# Substitutions in a minibinder against a predicted phage recombinase

The binder covers a surface of loops and a few strand residues, rich in glycine, alanine and threonine, on a predicted RecA/RadA-family phage recombinase from Hyphomicrobiales. Two helices of the 80-residue minibinder face this patch. All structures and outcomes here come from computation, and none has been measured.

Target sequence, possibly a single domain of the protein: MKNFVQPGCNITVPAPSGGTVSGKICVIGSLIGIASTTAAQGVDVALVTEGVFRYAKTSALAIAVGDKLYYDATNNLLNKTASGNTLVGTAVAAAANPSDTVDFKLGATTV

Starting binder: SLEAAAKARAFLRALKQIKENLSDANRNEPENRRAFREAKRKSKENRKALIDSGELSEEERAEVNRDFNEVMALIDEFLQ

Backbone model:
């Protein structure tokens, strides 16, 4: 197939202003991933763009399987609120109210 | 100028991101320590370039230096 370039699961980019932290969600414009390494601005980092991850969430929030999850960059937490946050994936397991984390599939494709 | 103000805002946003990343990183991991030493070095370079341009207002320069000094202190504490 002549238009295949590479698998898109990991994308190497220069770390954005402010750098990256290994295991932390990184948003670069419309590119969303989890940084594989901690890197200062301009240092190449592999962003993982797919997979299931366990990530911190708003504590007092019940999450059901299939819920859209949004990233609150200010608090480094997932929630269910679209306004002011970035859609990053879908819950693959329920999480209680309260609880600390949720398992989610990275990759926001819904409209 | 409008361009100089925009550059100052971008620098301040980058400092805020470093501050947030410091709170999220394990300080005992060698990778993290190396990255924040580099962030300190790059921030010093970027601040110097911004200040040396001569294009910032007195208020903008004071804000840049204040936030820079805060984040440098936080990095130093992280690296101790």
């Amino acid at each position: 197939m002549k238009n295949f370039v590479q698998p898109g699961c990991n994308i190497t980019v220069p770390a954005p202003s402010g750098g990256t932290v290994s295991g932390k969600i990184c948003v670069i414009g419309s590119l969303i991933g989890i940084a594989s390494t901690t890197a200062a601005q301009g240092v190449d980092v592999a962003l993982v763009t797919e997979g299931v991850f366990r990530y911190a969430k708003t504590s007092a929030l019940a999450i059901a399987v299939g819920d859209k999850l949004y990233y609150d960059a200010t608090n480094n937490l997932l929630n269910k609120t679209a306004s002011g946050n970035t859609l990053v994936g879908t819950a693959v397991a329920a999480a209680a109210n309260p609880s600390d984390t949720v398992d989610f599939k990275l990759g926001a494709t819904t409209v | 100028s409008l361009e100089a103000a925009a550059k100052a805002r971008a620098f301040l946003r980058a400092l805020k991101q470093i501050k947030e990343n410091l709170s999220d990183a394990n300080r005992n991991e060698p990778e993290n320590r190396r990255a924040f030493r580099e962030a300190k070095r790059k921030s010093k370079e970027n601040r110097k370039a911004l200040i040396d341009s001569g294009e910032l207002s007195e208020e903008e320069r004071a804000e840049v230096n204040r936030d820079f000094n805060e984040v440098m202190a936080l990095i130093d504490e992280f690296l101790q």

Each mutant is built on and compared with the template, the best design so far. Target residues are always marked as such; all others belong to the binder.

1. Q: What do Asn21Leu and Asp24Lys do in helix 1? Asn21 hydrogen-bonds to the backbone of target Gly18 and Gly19 and to target Lys24, and rests against target Val21. Asp24 forms a salt bridge with target Lys24 and a hydrogen bond with target Asn76. A: Predicted affinity falls, and the template stays. No reliable binding pose emerges. Leucine's side chain cannot hydrogen-bond, and the new lysine would face a like charge, so either could be responsible.

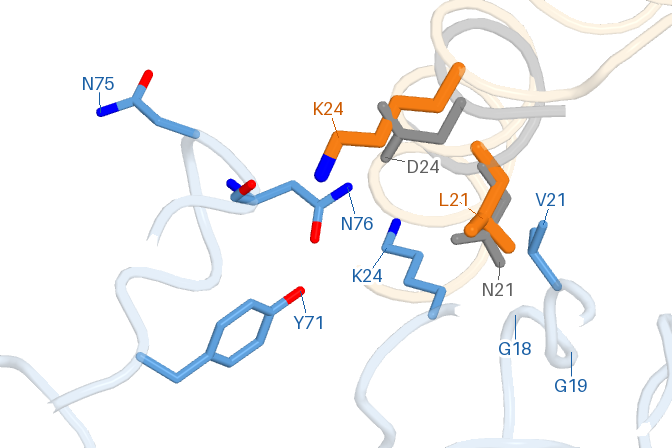
Asn21Leu and Asp24Lys laid onto the template's pose near target Gly18, Gly19, Lys24 and Asn76, with old side chains gray, new ones orange and target residues blue. The close-ups each come from a single predicted structure, whose polar contacts are dashed; a bond that most other predictions lack is treated as absent in the text.

2. Q: Gln17 lies against target Gly18, and Glu38, in helix 2, against target Ala40. How does Gln17Asn with Glu38Met fare? A: The mutant is inferior by the score and is dropped. Its placement is uncertain, so contacts cannot show whether the shorter amide or the lost charge matters more.

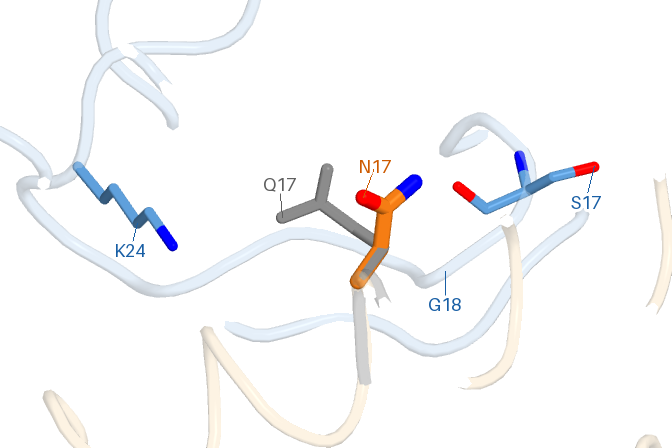
Gln17Asn overlaid on the template's pose, with target Ser17, Gly18 and Lys24.

3. Q: Ala39, in helix 2, only grazes target Ala40. What follows from Ala39Met? A: Predicted affinity rises, and Met39 enters the template. Methionine settles against target Ala40, although Ala35 loses its contact with target Ala39. The longer, flexible nonpolar side chain probably fills space that alanine leaves open.

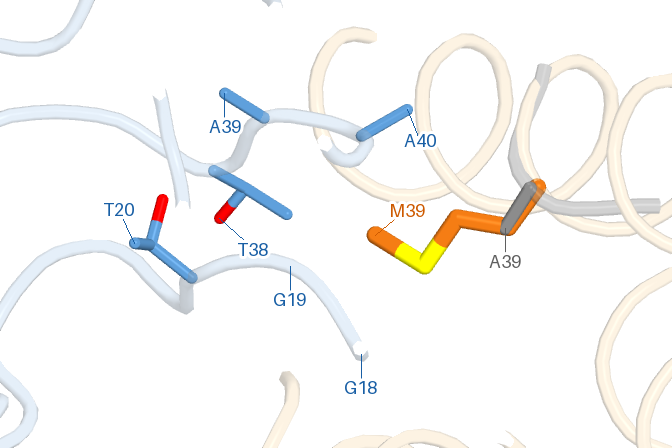
Ala39Met beside target Thr38, Ala39 and Ala40.

4. Q: Asp24 pairs with target Lys24 and Asn76. What happens with Asp24Glu, which keeps the charge and adds a methylene group? A: This mutant is inferior by the score, so aspartate stays. The complex cannot be modelled with confidence. Charge alone seems insufficient, and aspartate's shorter reach may be what positions the carboxylate for both partners.

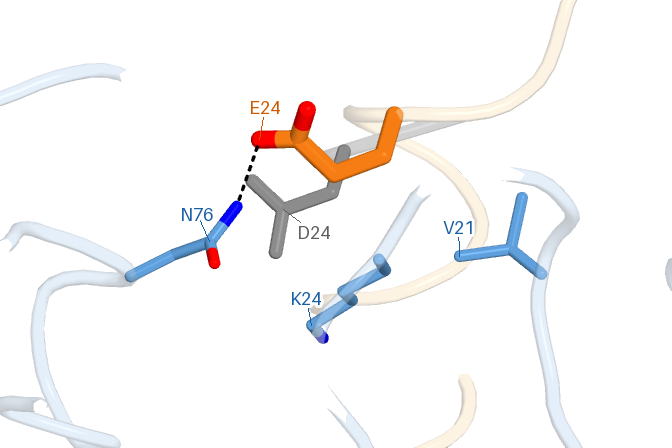
Asp24Glu with target Val21, Lys24 and Asn76.

5. Q: Asn21 bonds to the target's Gly18–Gly19 backbone, and Met39 leans on target Ala40. How do Asn21His and Met39Trp compare? A: Predicted affinity falls sharply, and neither is kept. There is no dependable pose to inspect. Both substitutions bring rigid rings close to target loops, where either might fit poorly.

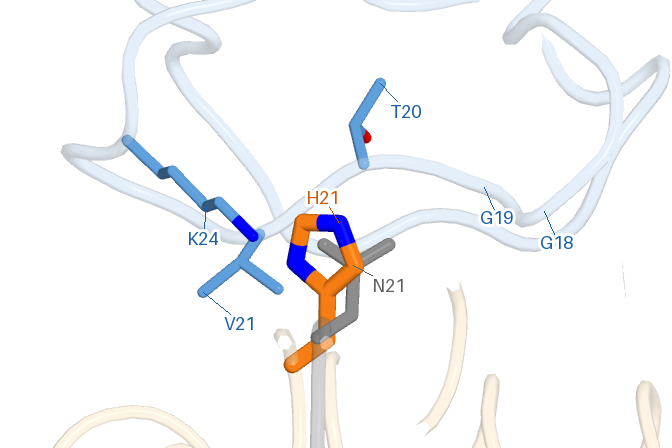
Asn21His laid onto the template's pose near target Gly18, Gly19, Val21 and Lys24.

6. Q: Ala25, in the loop after helix 1, touches target Val21, while Asp24 holds target Lys24 and Asn76. What does Ala25Ile do together with Asp24Glu? A: The pair is far inferior by the score and is discarded, with no trustworthy pose. Asp24Glu alone costs less on the same template, which suggests that isoleucine adds a penalty, perhaps by crowding target Val21.

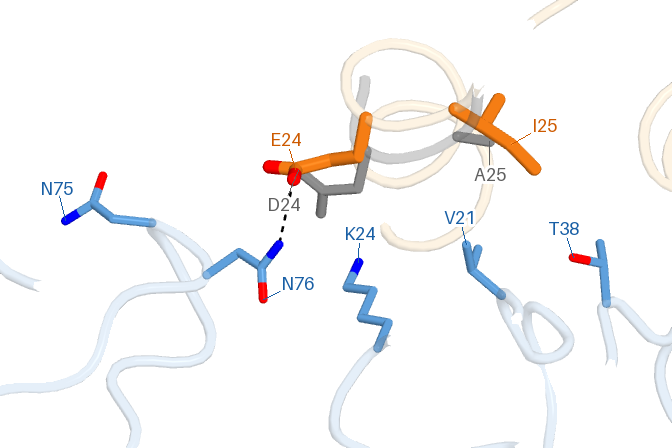
Asp24Glu and Ala25Ile with target Val21, Lys24 and Asn76.

7. Q: Ala35, in helix 2, sits against target Thr38. What is the effect of Ala35Trp? A: Predicted affinity falls steeply, and alanine remains. The binder no longer docks convincingly. The helix probably runs too close to the target loop here to admit an indole ring.

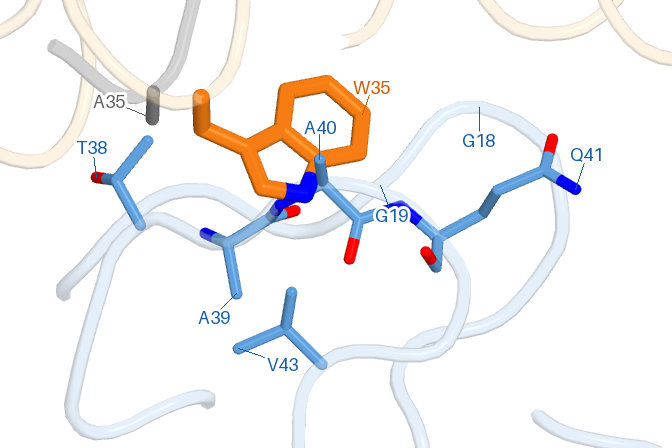
Ala35Trp overlaid on the template's pose near target Thr38, Ala39 and Ala40.

8. Q: In helix 1, Glu20 brushes target Lys24 and Ala73, and Ser23 has no consistent partner. What comes of Glu20Asn with Ser23Lys? A: The mutant is superior by the score and becomes the template. Asn20 hydrogen-bonds to the backbone of target Ala73, while Lys23 just reaches target Thr74. The new bond is a plausible reason, since an amide can donate to a backbone carbonyl, but the two effects are not separated.

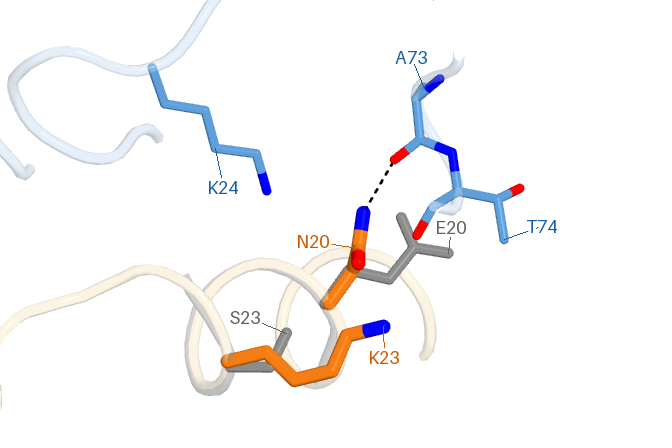
Glu20Asn and Ser23Lys with target Lys24, Ala73 and Thr74.

9. Q: In this template, Lys42 of helix 2 rests on target Ala40. How does Lys42Val fare? A: Predicted affinity is essentially unchanged, and the template keeps lysine. Valine makes no lasting contact with the target, so the lysine's packing appears to contribute little.

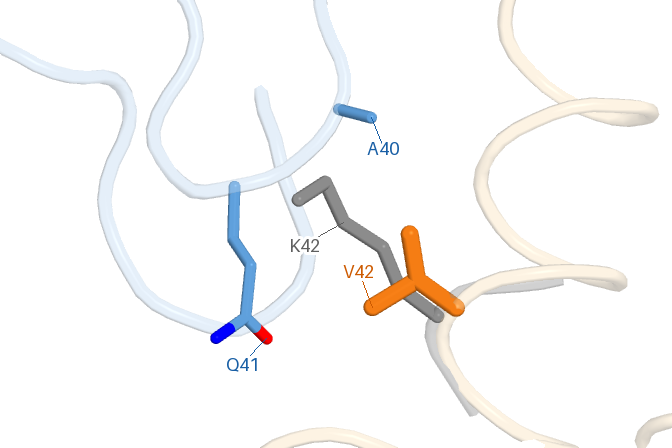
Lys42Val with target Ala40 and Gln41.

10. Q: Ala25 meets target Val21. What does Ala25Glu do there? A: By the score it is far inferior, and Ala25 stays. No pose is well supported. A larger, charged group may suit this nonpolar contact poorly, and the earlier isoleucine result also points to limited room.

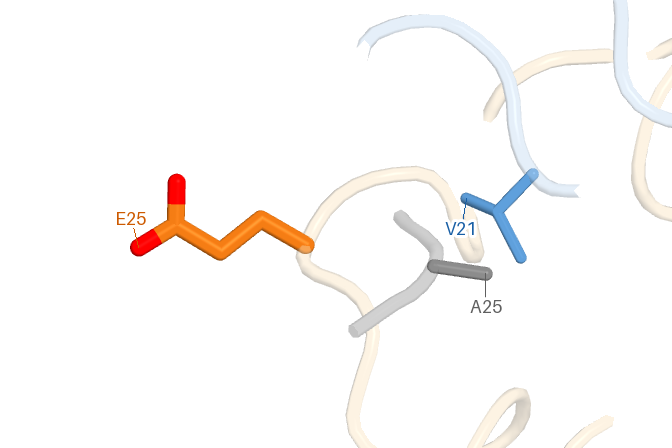
Ala25Glu laid onto the template's pose beside target Val21.

11. Q: Met39 and Lys42 both contact target Ala40. What happens with Met39Glu and Lys42Asp? A: There is a large fall in predicted affinity, and both are rejected. The binding geometry is unresolved. Two more carboxylates near Glu38 could repel one another and offer little to a target alanine. The tolerance for Val42 casts suspicion on Glu39, but does not clear Asp42.

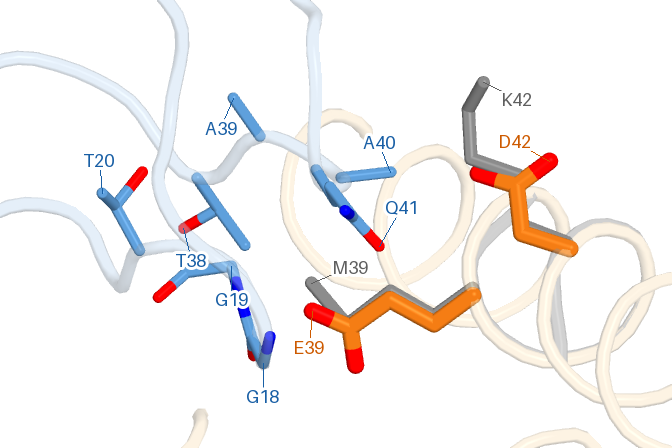
Met39Glu and Lys42Asp overlaid on the template's pose near target Ala39, Ala40 and Gln41.

12. Q: Gln17 touches target Gly18, and Asn20 bonds to the backbone of target Ala73. How does Gln17Ala with Asn20Met compare? A: Predicted affinity rises, and both pass into the template. Ala17 only skims target Gly18, while Met20 trades the hydrogen bond for packing against target Thr74. The gain could come from that packing, from less bulk beside the target's glycine loop, or from both.

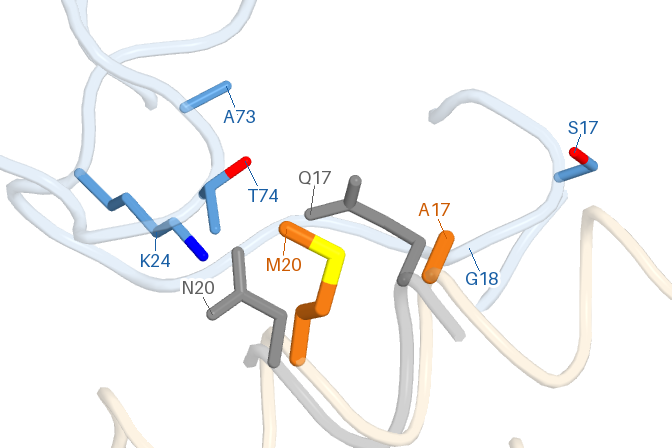
Asn20Met and Gln17Ala with target Gly18, Ala73 and Thr74.

13. Q: Asn21 bonds to target Gly18, Gly19 and Lys24, while Asn46, in helix 2, scarcely reaches target Gln41. What do Asn21Ile and Asn46Tyr bring? A: The mutant is far inferior by the score and is set aside. It has no credible pose. Losing the Asn21 hydrogen bonds is a likely cause, though the bulky tyrosine may share the blame.

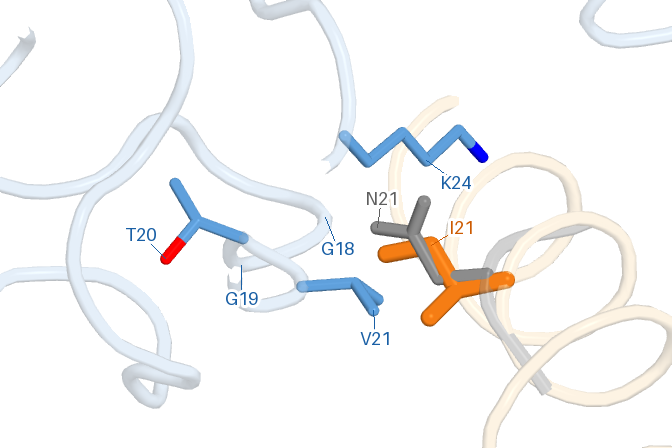
Asn21Ile laid onto the template's pose near target Gly18, Gly19, Val21 and Lys24.

14. Q: Ala35 now lies against both target Thr38 and target Ala39. What follows from Ala35Thr? A: Predicted affinity falls, so alanine is retained. Threonine keeps both contacts, reaches target Ala40 and hydrogen-bonds to the backbone of target Thr38. These added contacts do not explain the loss. A tight fit, or threonine's lower preference for helices, might.

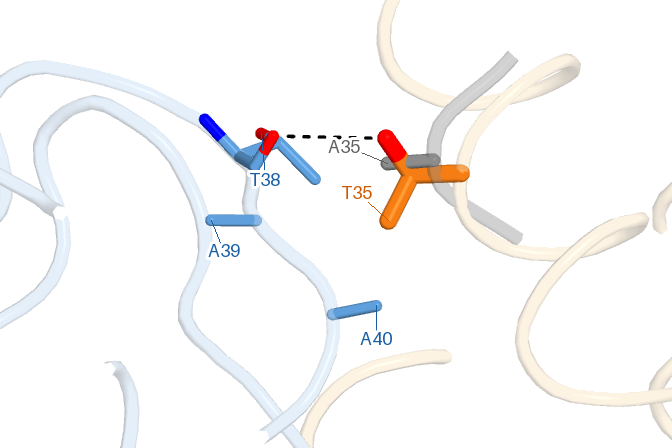
Ala35Thr with target Thr38, Ala39 and Ala40.

15. Q: Asn21 links target Gly18, Gly19 and Lys24 while touching target Val21. What does Asn21Tyr do alone? A: It proves far inferior by the score, and asparagine stays. The binder cannot be placed reliably, and this time the loss belongs to position 21. A compact amide that both donates and accepts hydrogen bonds probably fits where a ring cannot, consistent with the mutants carrying leucine, histidine and isoleucine here.

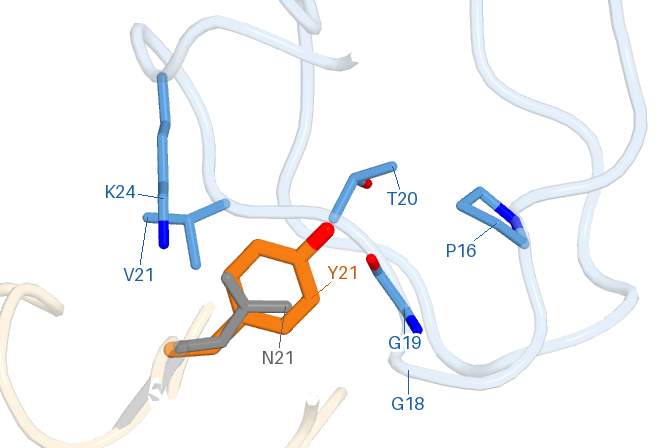
Asn21Tyr overlaid on the template's pose near target Gly18, Gly19, Val21 and Lys24.

16. Q: Ala14, in helix 1, contacts target Ser17. Glu31, in helix 2, lies along target Thr37 and Thr38 and bonds to the latter's backbone. How does Ala14Ile with Glu31Gln fare? A: Predicted affinity falls a long way, and the template is unchanged. The pose is doubtful. Isoleucine may crowd the target loop, or neutral glutamine may accept the backbone hydrogen bond less well.

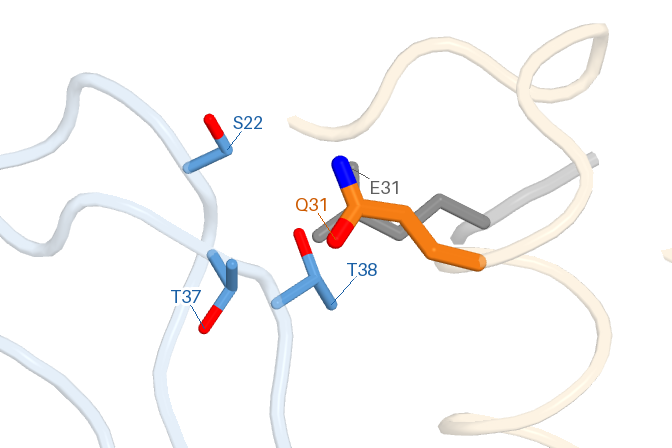
Glu31Gln with target Ser22, Thr37 and Thr38.

17. Q: Met20 rests on target Thr74, and Asn32, in helix 2, touches and hydrogen-bonds to target Thr38. What results from Met20Asn with Asn32Asp? A: This mutant is superior by the score and takes over as the template. Asn20 regains the bond to the backbone of target Ala73, and Asp32 keeps the same contacts with target Thr38. A carboxylate may accept threonine's hydrogen bond more strongly, but neither substitution can be credited alone.

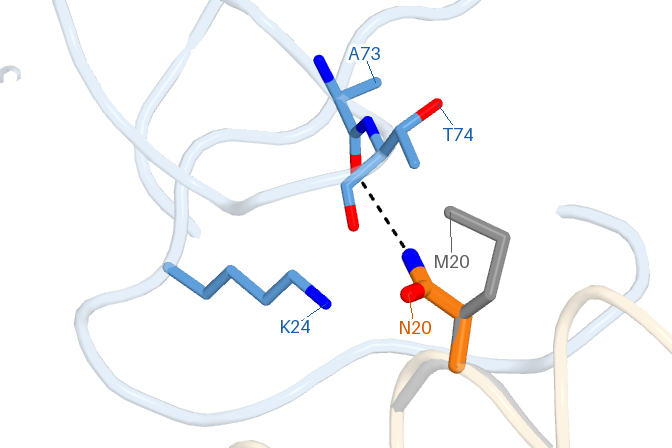
Met20Asn with target Lys24, Ala73 and Thr74.

18. Q: Ala17 lightly touches target Ser17 and Gly18, and Ala35 sits against target Thr38 and Ala39. What do Ala17Thr and Ala35Leu do? A: Predicted affinity falls heavily, and neither is adopted. No convincing complex forms in the model. Crowding by Leu35 would agree with the tryptophan and threonine results at that position, although Thr17 may also contribute.

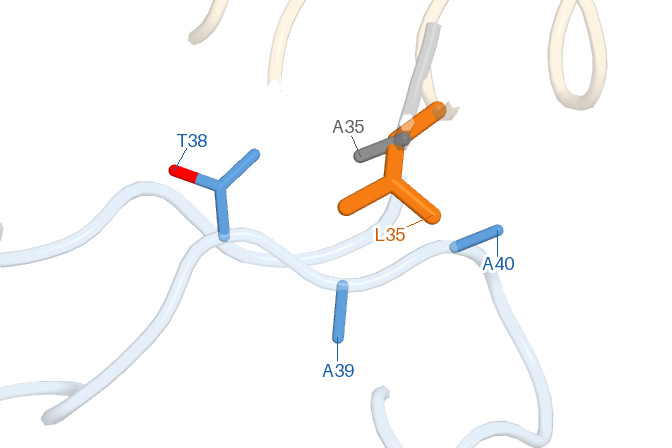
Ala35Leu with target Thr38, Ala39 and Ala40.

19. Q: Ile18, in helix 1, covers target Gly18, and Lys42 now bonds to the backbone of target Gln41. How do Ile18His and Lys42Ser compare? A: The pair is far inferior by the score, and the template stands. His18 still touches target Gly18 and adds a bond to its backbone, while Ser42 has no stable contact. Because valine is tolerated at 42 in an earlier template, losing isoleucine's nonpolar cover seems the likelier cause, but this is untested alone.

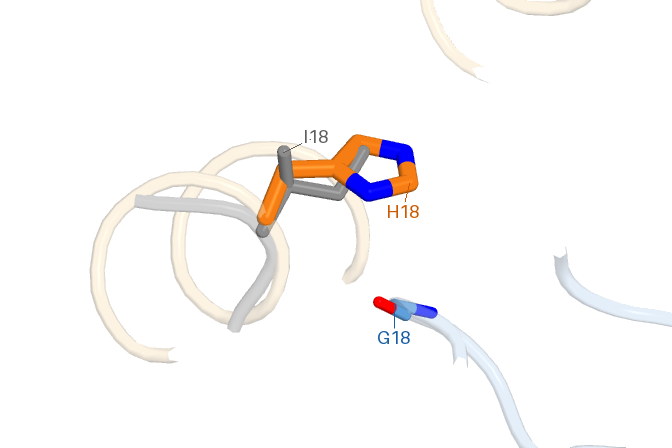
Ile18His beside target Gly18.

The best design overall is mutant 17, which carries Gln17Ala, Glu20Asn, Ser23Lys, Asn32Asp and Ala39Met. It is far superior to the start by the score, and its interface is predicted with confidence.

Final binder: SLEAAAKARAFLRALKAIKNNLKDANRNEPEDRRAFREMKRKSKENRKALIDSGELSEEERAEVNRDFNEVMALIDEFLQ

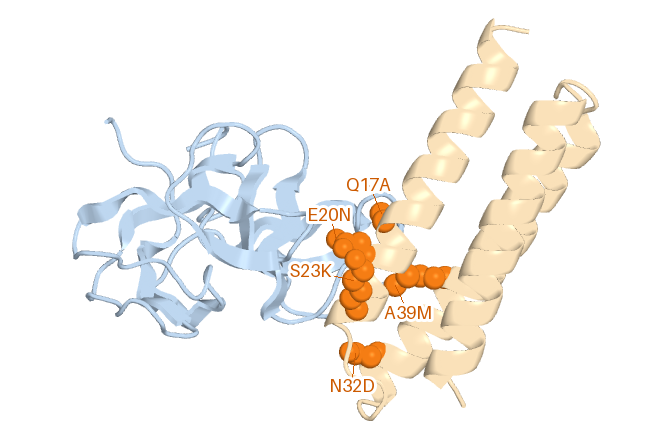
The whole final complex, with the target pale blue, the binder pale orange and side chains that differ from the start as orange spheres.

Against this target, the predictions favor short polar side chains that meet exposed loop backbone and nearby polar groups. On helix 1, the clearest preferences are Asn21, for target Gly18, Gly19 and Lys24, and Asp24, for target Lys24 and Asn76. Ile18 over target Gly18, Asn20 at target Ala73, and Glu31 and Asp32 around target Thr38 also carry the modelled interface, though their evidence comes only from paired substitutions.

The predictions also favor flexible, nonpolar methionine at 39 against target Ala40, and alanine at 25 and 35, where the chains appear to approach closely. Position 42 tolerates valine as well as lysine. The computed results argue against replacing Asn21, lengthening Asp24, enlarging Ala25 or Ala35, or making 39 and 42 acidic together, and an added hydrogen bond does not by itself ensure higher predicted affinity.